# Substitutions in a nanobody against a Sphingomonadaceae response regulator

The target was a putative response regulator receiver protein from Sphingomonadaceae.

Target sequence: MAINKNESAVRRALLVEDDEGVRRSLQLLLHWRGYDVRSYAGAASALTSGDVESADLLIADFNLPDGTGLDVLRSLRNRGWRGRSILITGFHTPAIEADARAQGFDSVLEKPLRQQTLLAAL

Starting nanobody, numbered sequentially along the chain: EVQLVESGGGLVQPGGSLRLSCTASGMTFTRYTMGWYRQAPGNQRELAATISYKGRLTYADSVKGRFTISRDKNTVYLQMNSLKPEDTAVYYCHLFTFDSVTGSDDYWGQGTQVTVSS

A model of the two together, with the target as the first chain:
């Protein structure tokens, strides 16, 4: 029945960000945009979870306590994951952007994030 | 082959303390994170504490201020103070690494039972 046509449109986001305040803010924003958000403070906990392959969107901080956002995307791609990907970083350099693009990130955004900048990259 | 050997579990009264240890062997990884997950009967396995190769510590909110994770070389310790009945669980040592040819791998210990009961 088509009463709830948006059930198939529920999108899942995997959010990997060490800073609790940034993580909470992004989780709320993504939830407001209709995402089912699964958030983690580190790469290991995110990649050990049972739900990573079901995510439609990855948002990862470059600098994580146990690796980099590049490591996270590489691991997901090696598992066959093909969703959209956004890297966020406090040290936005041409070298980091080039490496992120070469590894397949769709967007690279600089912290502190403006809300409109993130929304435009979704 | 990577092996994780845990010890230190047991029965303790509420308010007591236990110290878990886990030694990793059979590996040459340089970028790895060790820590502890726990699983109470009927629940999903949940993160308790980690320590990364960068020396960064992560704790679940439910254990913050009561548990302390530390590392000496390939051995990780979890000091558990002010234990509560809800800390009753099997505690699994966990190792995660990006040094795998497939991008990342994780390894689990056999688990050690912690029971907090009067």
């Amino acid at each position: 029945m088509a009463i709830n046509k948006n059930e198939s449109a529920v999108r899942r986001a995997l959010l990997v960000e060490d800073d609790e305040g940034v993580r909470r803010s992004l989780q709320l924003l993504l939830h407001w945009r209709g995402y089912d958000v699964r958030s983690y403070a580190g790469a290991a906990s995110a990649l050990t979870s049972g739900d990573v392959e079901s995510a439609d969107l990855l948002i990862a901080d470059f600098n994580l306590p146990d690796g980099t956002g590049l490591d996270v995307l590489r691991s997901l791609r090696n598992r066959g994951w093909r969703g959209r990907s956004i890297l966020i970083t406090g040290f936005h350099t041409p070298a980091i952007e080039a490496d992120a693009r070469a590894q397949g990130f769709d967007s690279v955004l600089e912290k502190p994030l403006r809300q409109q900048t993130l929304l435009a990259a979704l | 082959e990577v092996q994780l050997v845990e010890s230190g579990g047991g029965l303790v009264q509420p308010g007591g303390s236990l110290r878990l240890s886990c030694t990793a062997s059979g590996m040459t990884f340089t970028r790895y994170t060790m820590g502890w997950y726990r699983q109470a009967p009927g629940n999903q396995r949940e993160l308790a504490a980690t320590i990364s190769y960068k020396g960064r510590l992560t704790y679940a909110d439910s254990v913050k201020g009561r548990f302390t994770i530390s590392r000496d070389k390939n051995t990780v310790y979890l000091q558990m103070n002010s234990l509560k009945p809800e800390d009753t669980a099997v505690y699994y040592c966990h190792l995660f690494t990006f040094d795998s040819v497939t991008g990342s791998d994780d390894y689990w210990g056999q688990g050690t039972q912690v029971t907090v009961s009067s």

Every structure and binding outcome here was predicted by computation, and none was measured.

Variant 1. The starting nanobody, the first template, received Y53->H + R56->T + F96->S. In CDR2, Y53 had rested against target D66 and R56 against target P65, while F96 in CDR3 had covered target A44 and L47. The predicted effect was strongly negative. No reliable binding mode emerged. Serine probably left a hydrophobic patch uncovered, although either CDR2 substitution could have contributed.

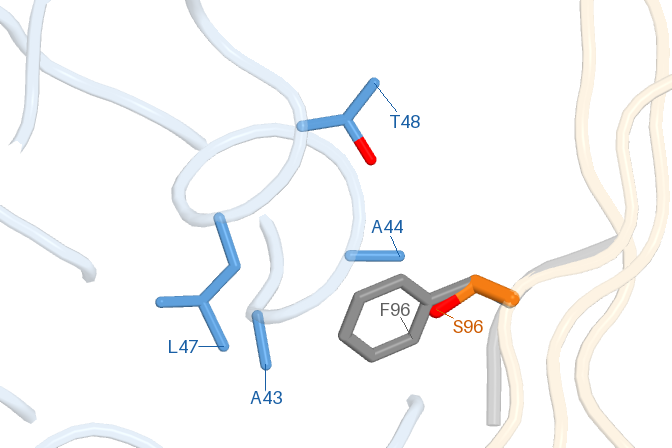
F96->S near target A43, A44, L47 and T48, with the variant laid onto the earlier pose (old side chain gray, new orange, target blue). Only one of the repeated predictions is pictured each time, with dashes for its possible hydrogen bonds; some don't hold up in repeat predictions, and the text doesn't count them.

Variant 2. S52->N + T102->N + S104->N replaced three hydrogen-bonding residues. S52 had bonded to the backbone of target P65 and touched D66. In CDR3, the T102 backbone had bonded to target N78, and S104 to target S75 and R79. This variant came out far behind in the prediction and could not be placed with confidence. Asparagine is also polar, but its longer reach may not suit bonds made by a short serine.

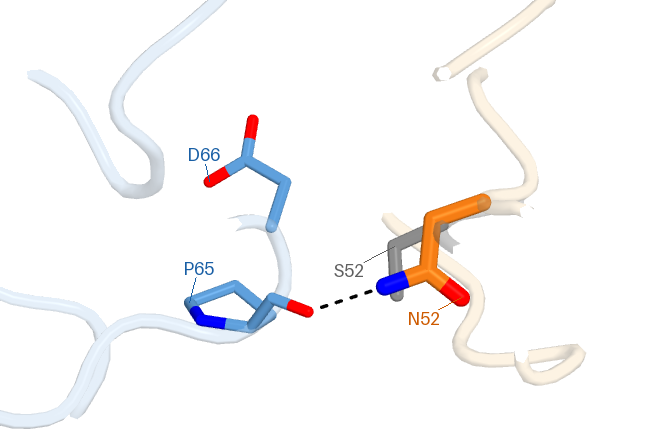
S52->N beside target P65 and D66.

Variant 3. H94->Q changed a CDR3 histidine that had leaned on target T48. The substitution was predicted to stabilize the complex. Q94 formed a hydrogen bond to T48, suggesting that a flexible amide suited the threonine hydroxyl better than a ring did. In CDR1, R31 lost both its salt bridge to target D71 and its unfavorable proximity to target R74. This variant became the template.

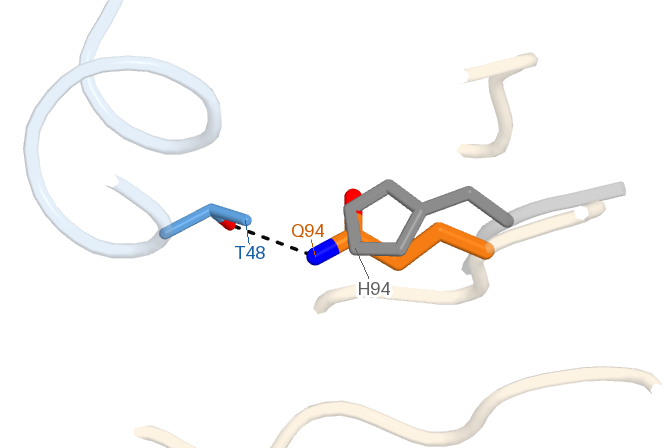
H94->Q beside target T48.

Variant 4. D106->S removed a CDR3 charge that had only grazed target T48. The prediction was essentially unchanged. Serine grazed T48 too, and the backbone bond from T102 to target N78 disappeared. Position 106 seemed too peripheral to matter much, and the template was kept.

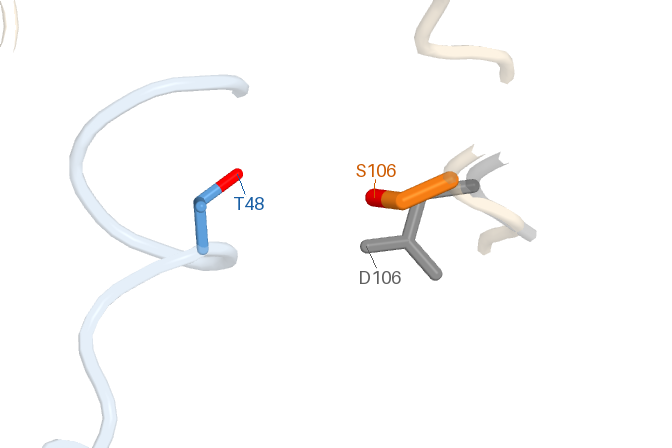
D106->S near target T48.

Variant 5. S52->Y + Y53->T + G103->T altered the CDR2 pair lying against target P65 and D66, plus a CDR3 glycine that had brushed target S75 and N78. By the model, the variant was much less likely to bind. It had no dependable pose. A tyrosine ring may have been too bulky for the serine's place, but its effect was not tested separately.

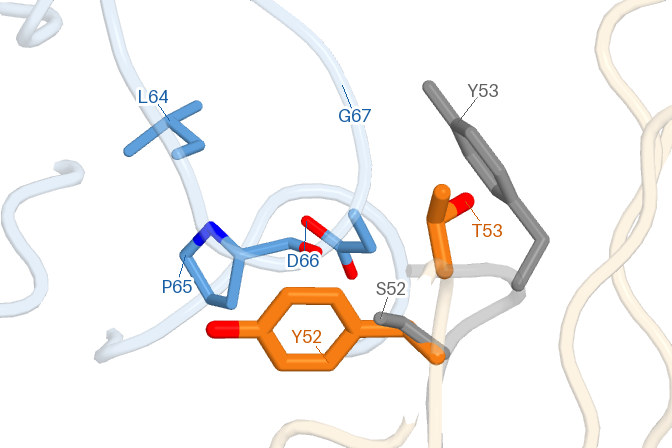
S52->Y and Y53->T near target L64, P65, D66 and G67, with the variant laid onto the earlier pose.

Variant 6. Next came R56->H + F96->Y + T102->K. In this template, R56 had formed a salt bridge with target D18 besides touching P65. F96 had covered target A44 and L47, and the T102 backbone had bonded to target N78. The combination was far inferior by the score, and its placement was uncertain. Histidine lacks arginine's reach and dependable charge, while tyrosine brings a hydroxyl to a nonpolar patch, so either could have been costly.

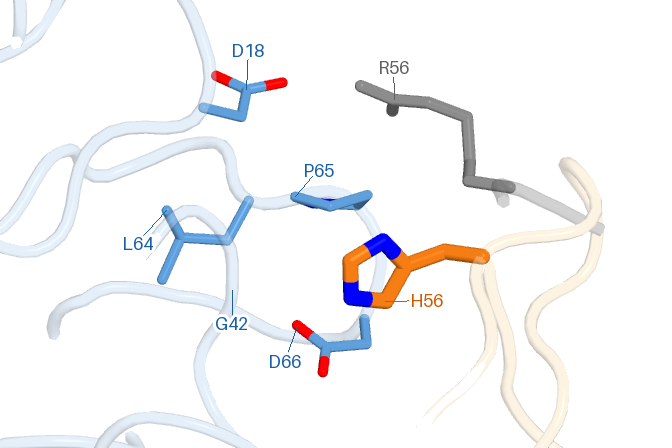
R56->H near target D18, L64, P65 and D66.

Variant 7. S52->L + Y53->H + F98->T changed the CDR2 contacts with target P65 and D66, along with a CDR3 ring seated against target A43, L47 and D71. These substitutions were predicted to destabilize the complex severely. No convincing arrangement was found. Leucine cannot make the serine's side-chain hydrogen bond, and threonine probably filled too little of the ring's space.

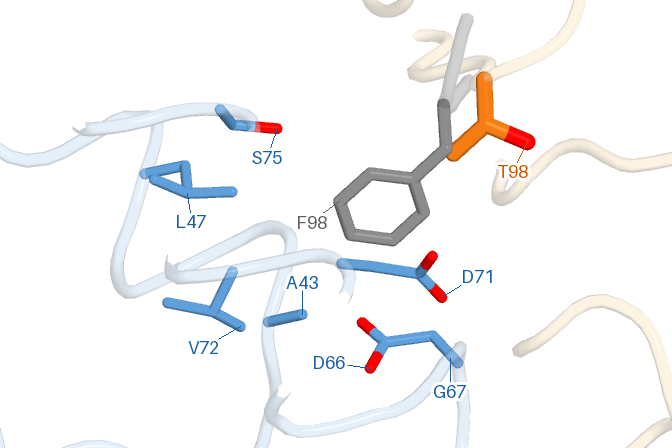
F98->T near target A43, L47, D71 and V72, with the variant laid onto the earlier pose.

Variant 8. L57->P + V101->D + T102->S involved lightly engaged residues. L57 in CDR2 had no lasting target contact, V101 in CDR3 had skimmed target N78, and T102 had bonded to N78 through its backbone. The variant came out ahead in the prediction. The new residues behaved like the old ones, but binder T33 now met target A44 and binder L47 met target S45. Y53 left target D66, and K54 lost its bond to the target L64 backbone. A small shift in seating may explain the gain, which could not be assigned to one substitution. All three entered the template.

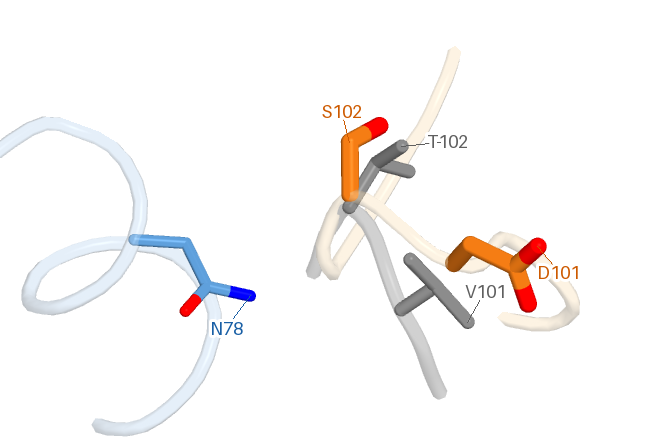
T102->S and V101->D beside target N78.

Variant 9. Y53->L + D101->E + S102->T replaced a tyrosine now free of steady contacts, an aspartate skimming target N78, and a serine whose backbone bonded to N78. The predicted effect was negative. All three positions kept their roles, and R31 even regained its salt bridge with target D71, so the contacts did not explain the decline.

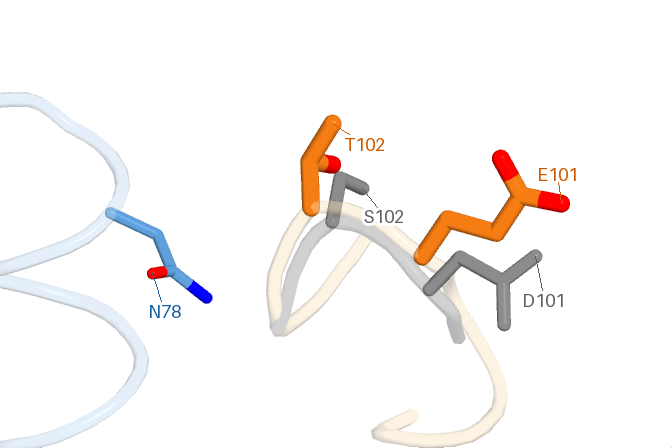
S102->T and D101->E beside target N78.

Variant 10. G103->T added a side chain where CDR3 had passed lightly over target S75 and N78. The result was inferior by the score. T103 made no lasting contact, and its neighbors lost their hydrogen bonds, S102 to target N78 and S104 to target S75. Glycine probably allowed a loop shape that a branched residue could not readily adopt.

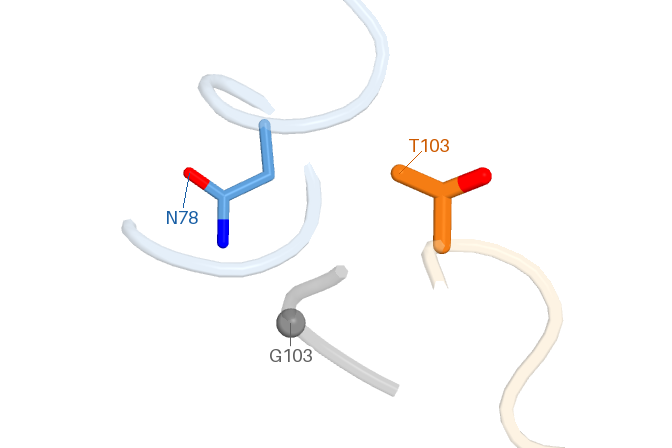
G103->T near target N78, with the old binder laid onto the new pose.

Variant 11. In S52->N + R56->K + F96->L, the original residues had engaged target P65 and D66, D18 and P65, and A44 and L47, respectively. The model rated this variant far less likely to bind and gave it no trustworthy pose. Polarity, charge and hydrophobicity were each conserved, suggesting that exact shape mattered at one or more of these positions.

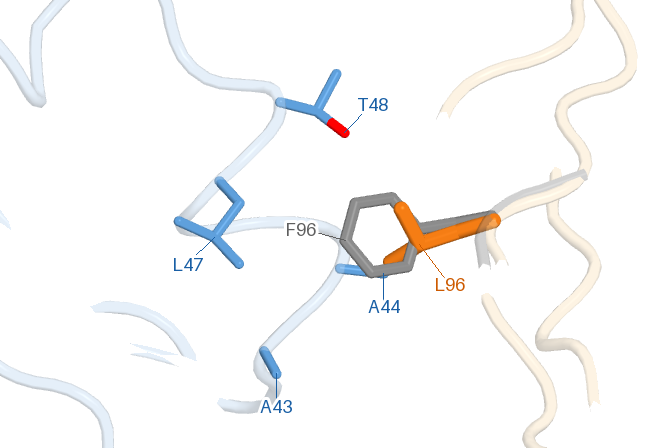
F96->L near target A43, A44, L47 and T48, with the variant laid onto the earlier pose.

Variant 12. Y53->G + K54->I + G103->K acted at the margins. Y53 had no steady partner, K54 had grazed target P65, and G103 had brushed target S75 and N78. In the prediction, the variant fell far behind, with no well-defined complex. So little direct contact was at stake that altered loop shapes seemed a likelier cause, consistent with the earlier cost of replacing G103.

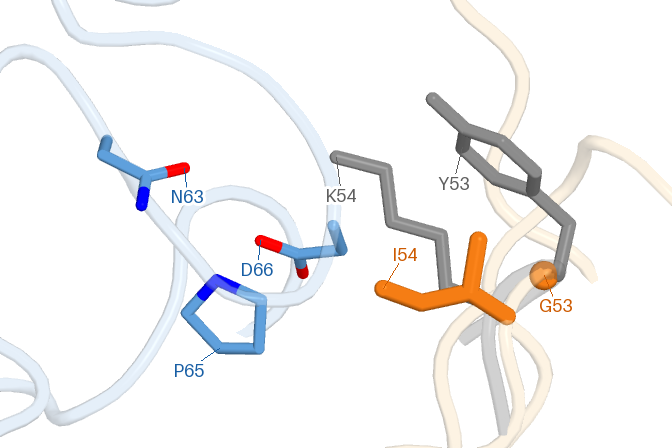
K54->I and Y53->G near target N63, P65 and D66, with the variant laid onto the earlier pose.

Variant 13. The substitutions were S52->N + T58->L + S102->R. S52 had engaged target P65 and D66, T58 in CDR2 had rested on target A41 and P65, and the S102 backbone had bonded to target N78. The predicted effect was sharply negative. The nanobody adopted a different pose, with N52 bonded to target H31, L58 against target Q27 and H31, and R102 unengaged. The larger side chains may no longer have fitted the original site.

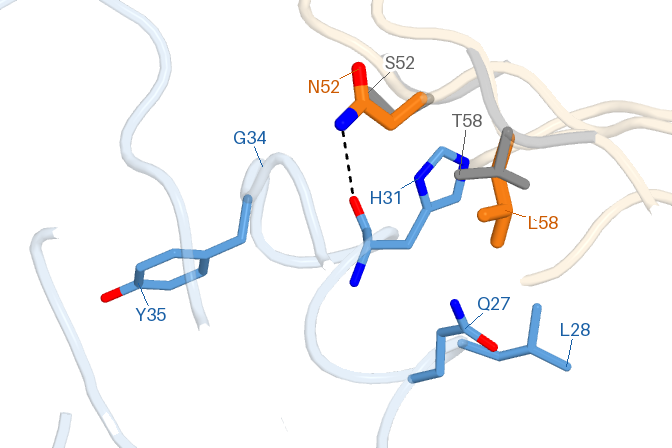
S52->N and T58->L near target Q27, L28 and H31, with the old binder laid onto the new pose.

Variant 14. S100->R introduced a long, charged side chain at a CDR3 position without a steady target contact. The variant came out level in the prediction. Arginine just reached target N78, and the D101 backbone gained a bond to that residue. Position 100 probably faced mostly solvent, and the template stayed as it was.

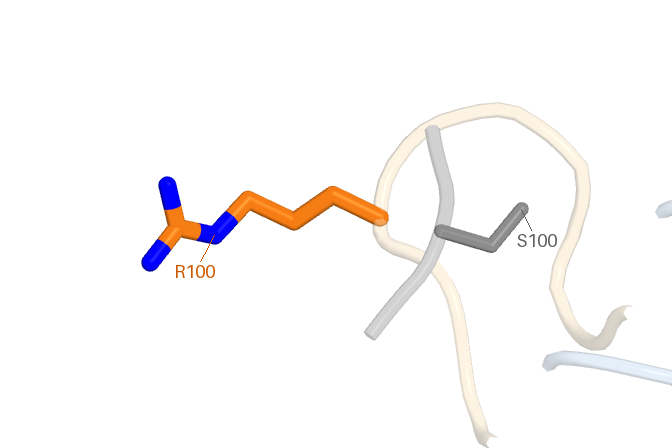
S100->R, with the old binder laid onto the new pose and no target residue close enough to draw.

Variant 15. R56->S + F96->W + S104->Q replaced the arginine at target D18 and P65, the ring on target A44 and L47, and a serine bonded to target S75. A large destabilization of the complex was predicted, and the binding mode was unresolved. Serine could hardly replace the arginine's contacts, and tryptophan may have overfilled the phenylalanine's space.

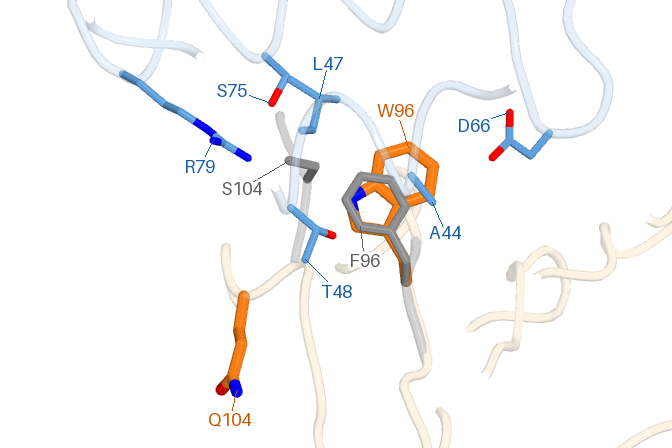
F96->W and S104->Q near target A44, L47, S75 and R79, with the variant laid onto the earlier pose.

Variant 16. S100->R + S104->D + D106->S changed three CDR3 residues. S100 had been unengaged, S104 had bonded to target S75, and D106 had grazed target T48. This combination was superior by the score. D104 kept the hydrogen bond, sat against S75 and added a salt bridge to target R79. The backbones of D101 and G103 gained bonds to target N78 and S75, respectively. R100 and S106 made little or no contact, and each had been neutral alone. That pointed to the new charge pair, although S104->D was never tested by itself. This variant became the template.

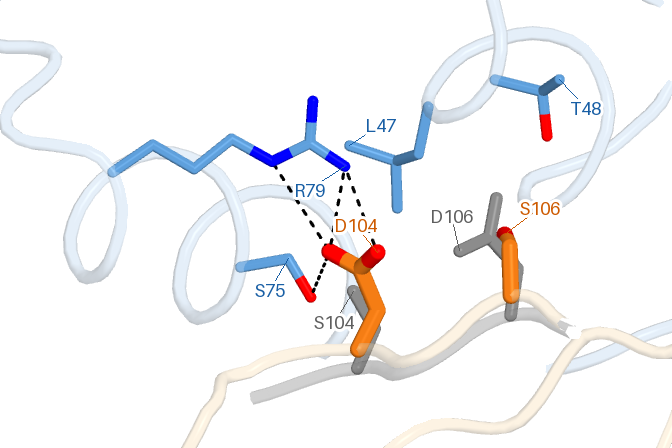
S104->D and D106->S near target L47, T48, S75 and R79.

Variant 17. F96->V + F98->M + D104->Y replaced both rings flanking target L47 and the aspartate paired with target S75 and R79. Binding was much less likely, by the model, and no credible pose remained. Losing both aromatic contacts and the acidic group together probably removed too much support.

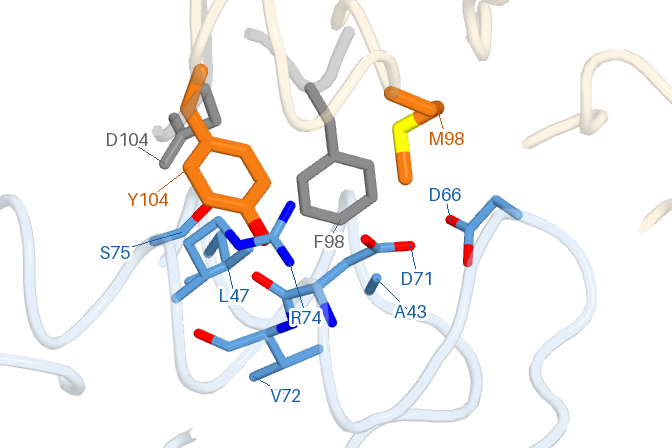
F98->M and D104->Y near target A43, L47, D71 and S75, with the variant laid onto the earlier pose.

The best design overall was variant 16, carrying L57->P + H94->Q + S100->R + V101->D + T102->S + S104->D + D106->S. It came out far ahead of the starting nanobody in the prediction, with a confidently modelled interface.

Final sequence: EVQLVESGGGLVQPGGSLRLSCTASGMTFTRYTMGWYRQAPGNQRELAATISYKGRPTYADSVKGRFTISRDKNTVYLQMNSLKPEDTAVYYCQLFTFDRDSGDDSYWGQGTQVTVSS

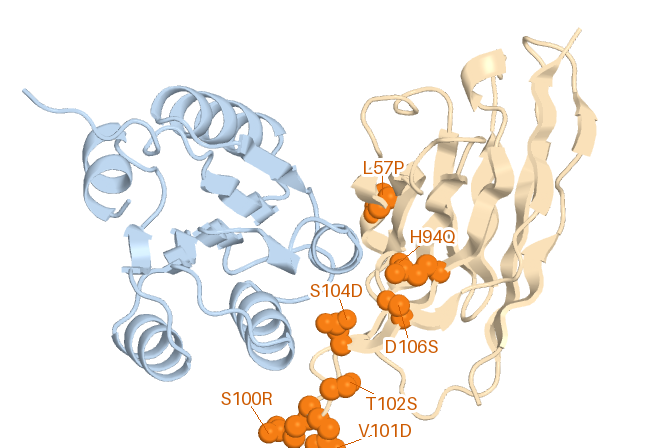
The final complex, with the target pale blue, the binder pale orange and side chains differing from the start shown as orange spheres.

The predictions favored a hydrophobic center, with binder F96 and F98 covering target A43, A44 and L47. Target T48 suited a hydrogen-bonding glutamine at binder position 94, with framework Y37 and W108 packed alongside. Around target P65 and D66, the preferred binder residues were a small, polar S52, supported by T33, R56 and T58. The target helix bearing S75, N78 and R79 was best met by backbone bonds from binder residues 101 to 103, with glycine at 103 and a short acidic side chain at 104. Binder positions 100 and 106 tolerated the substitutions tried.

The predictions argued against replacing G103, enlarging S52, or exchanging R56 or either phenylalanine, even for similar residues. Only the G103 warning rested on a single substitution, while the others came from combinations in which the individual costs remained uncertain.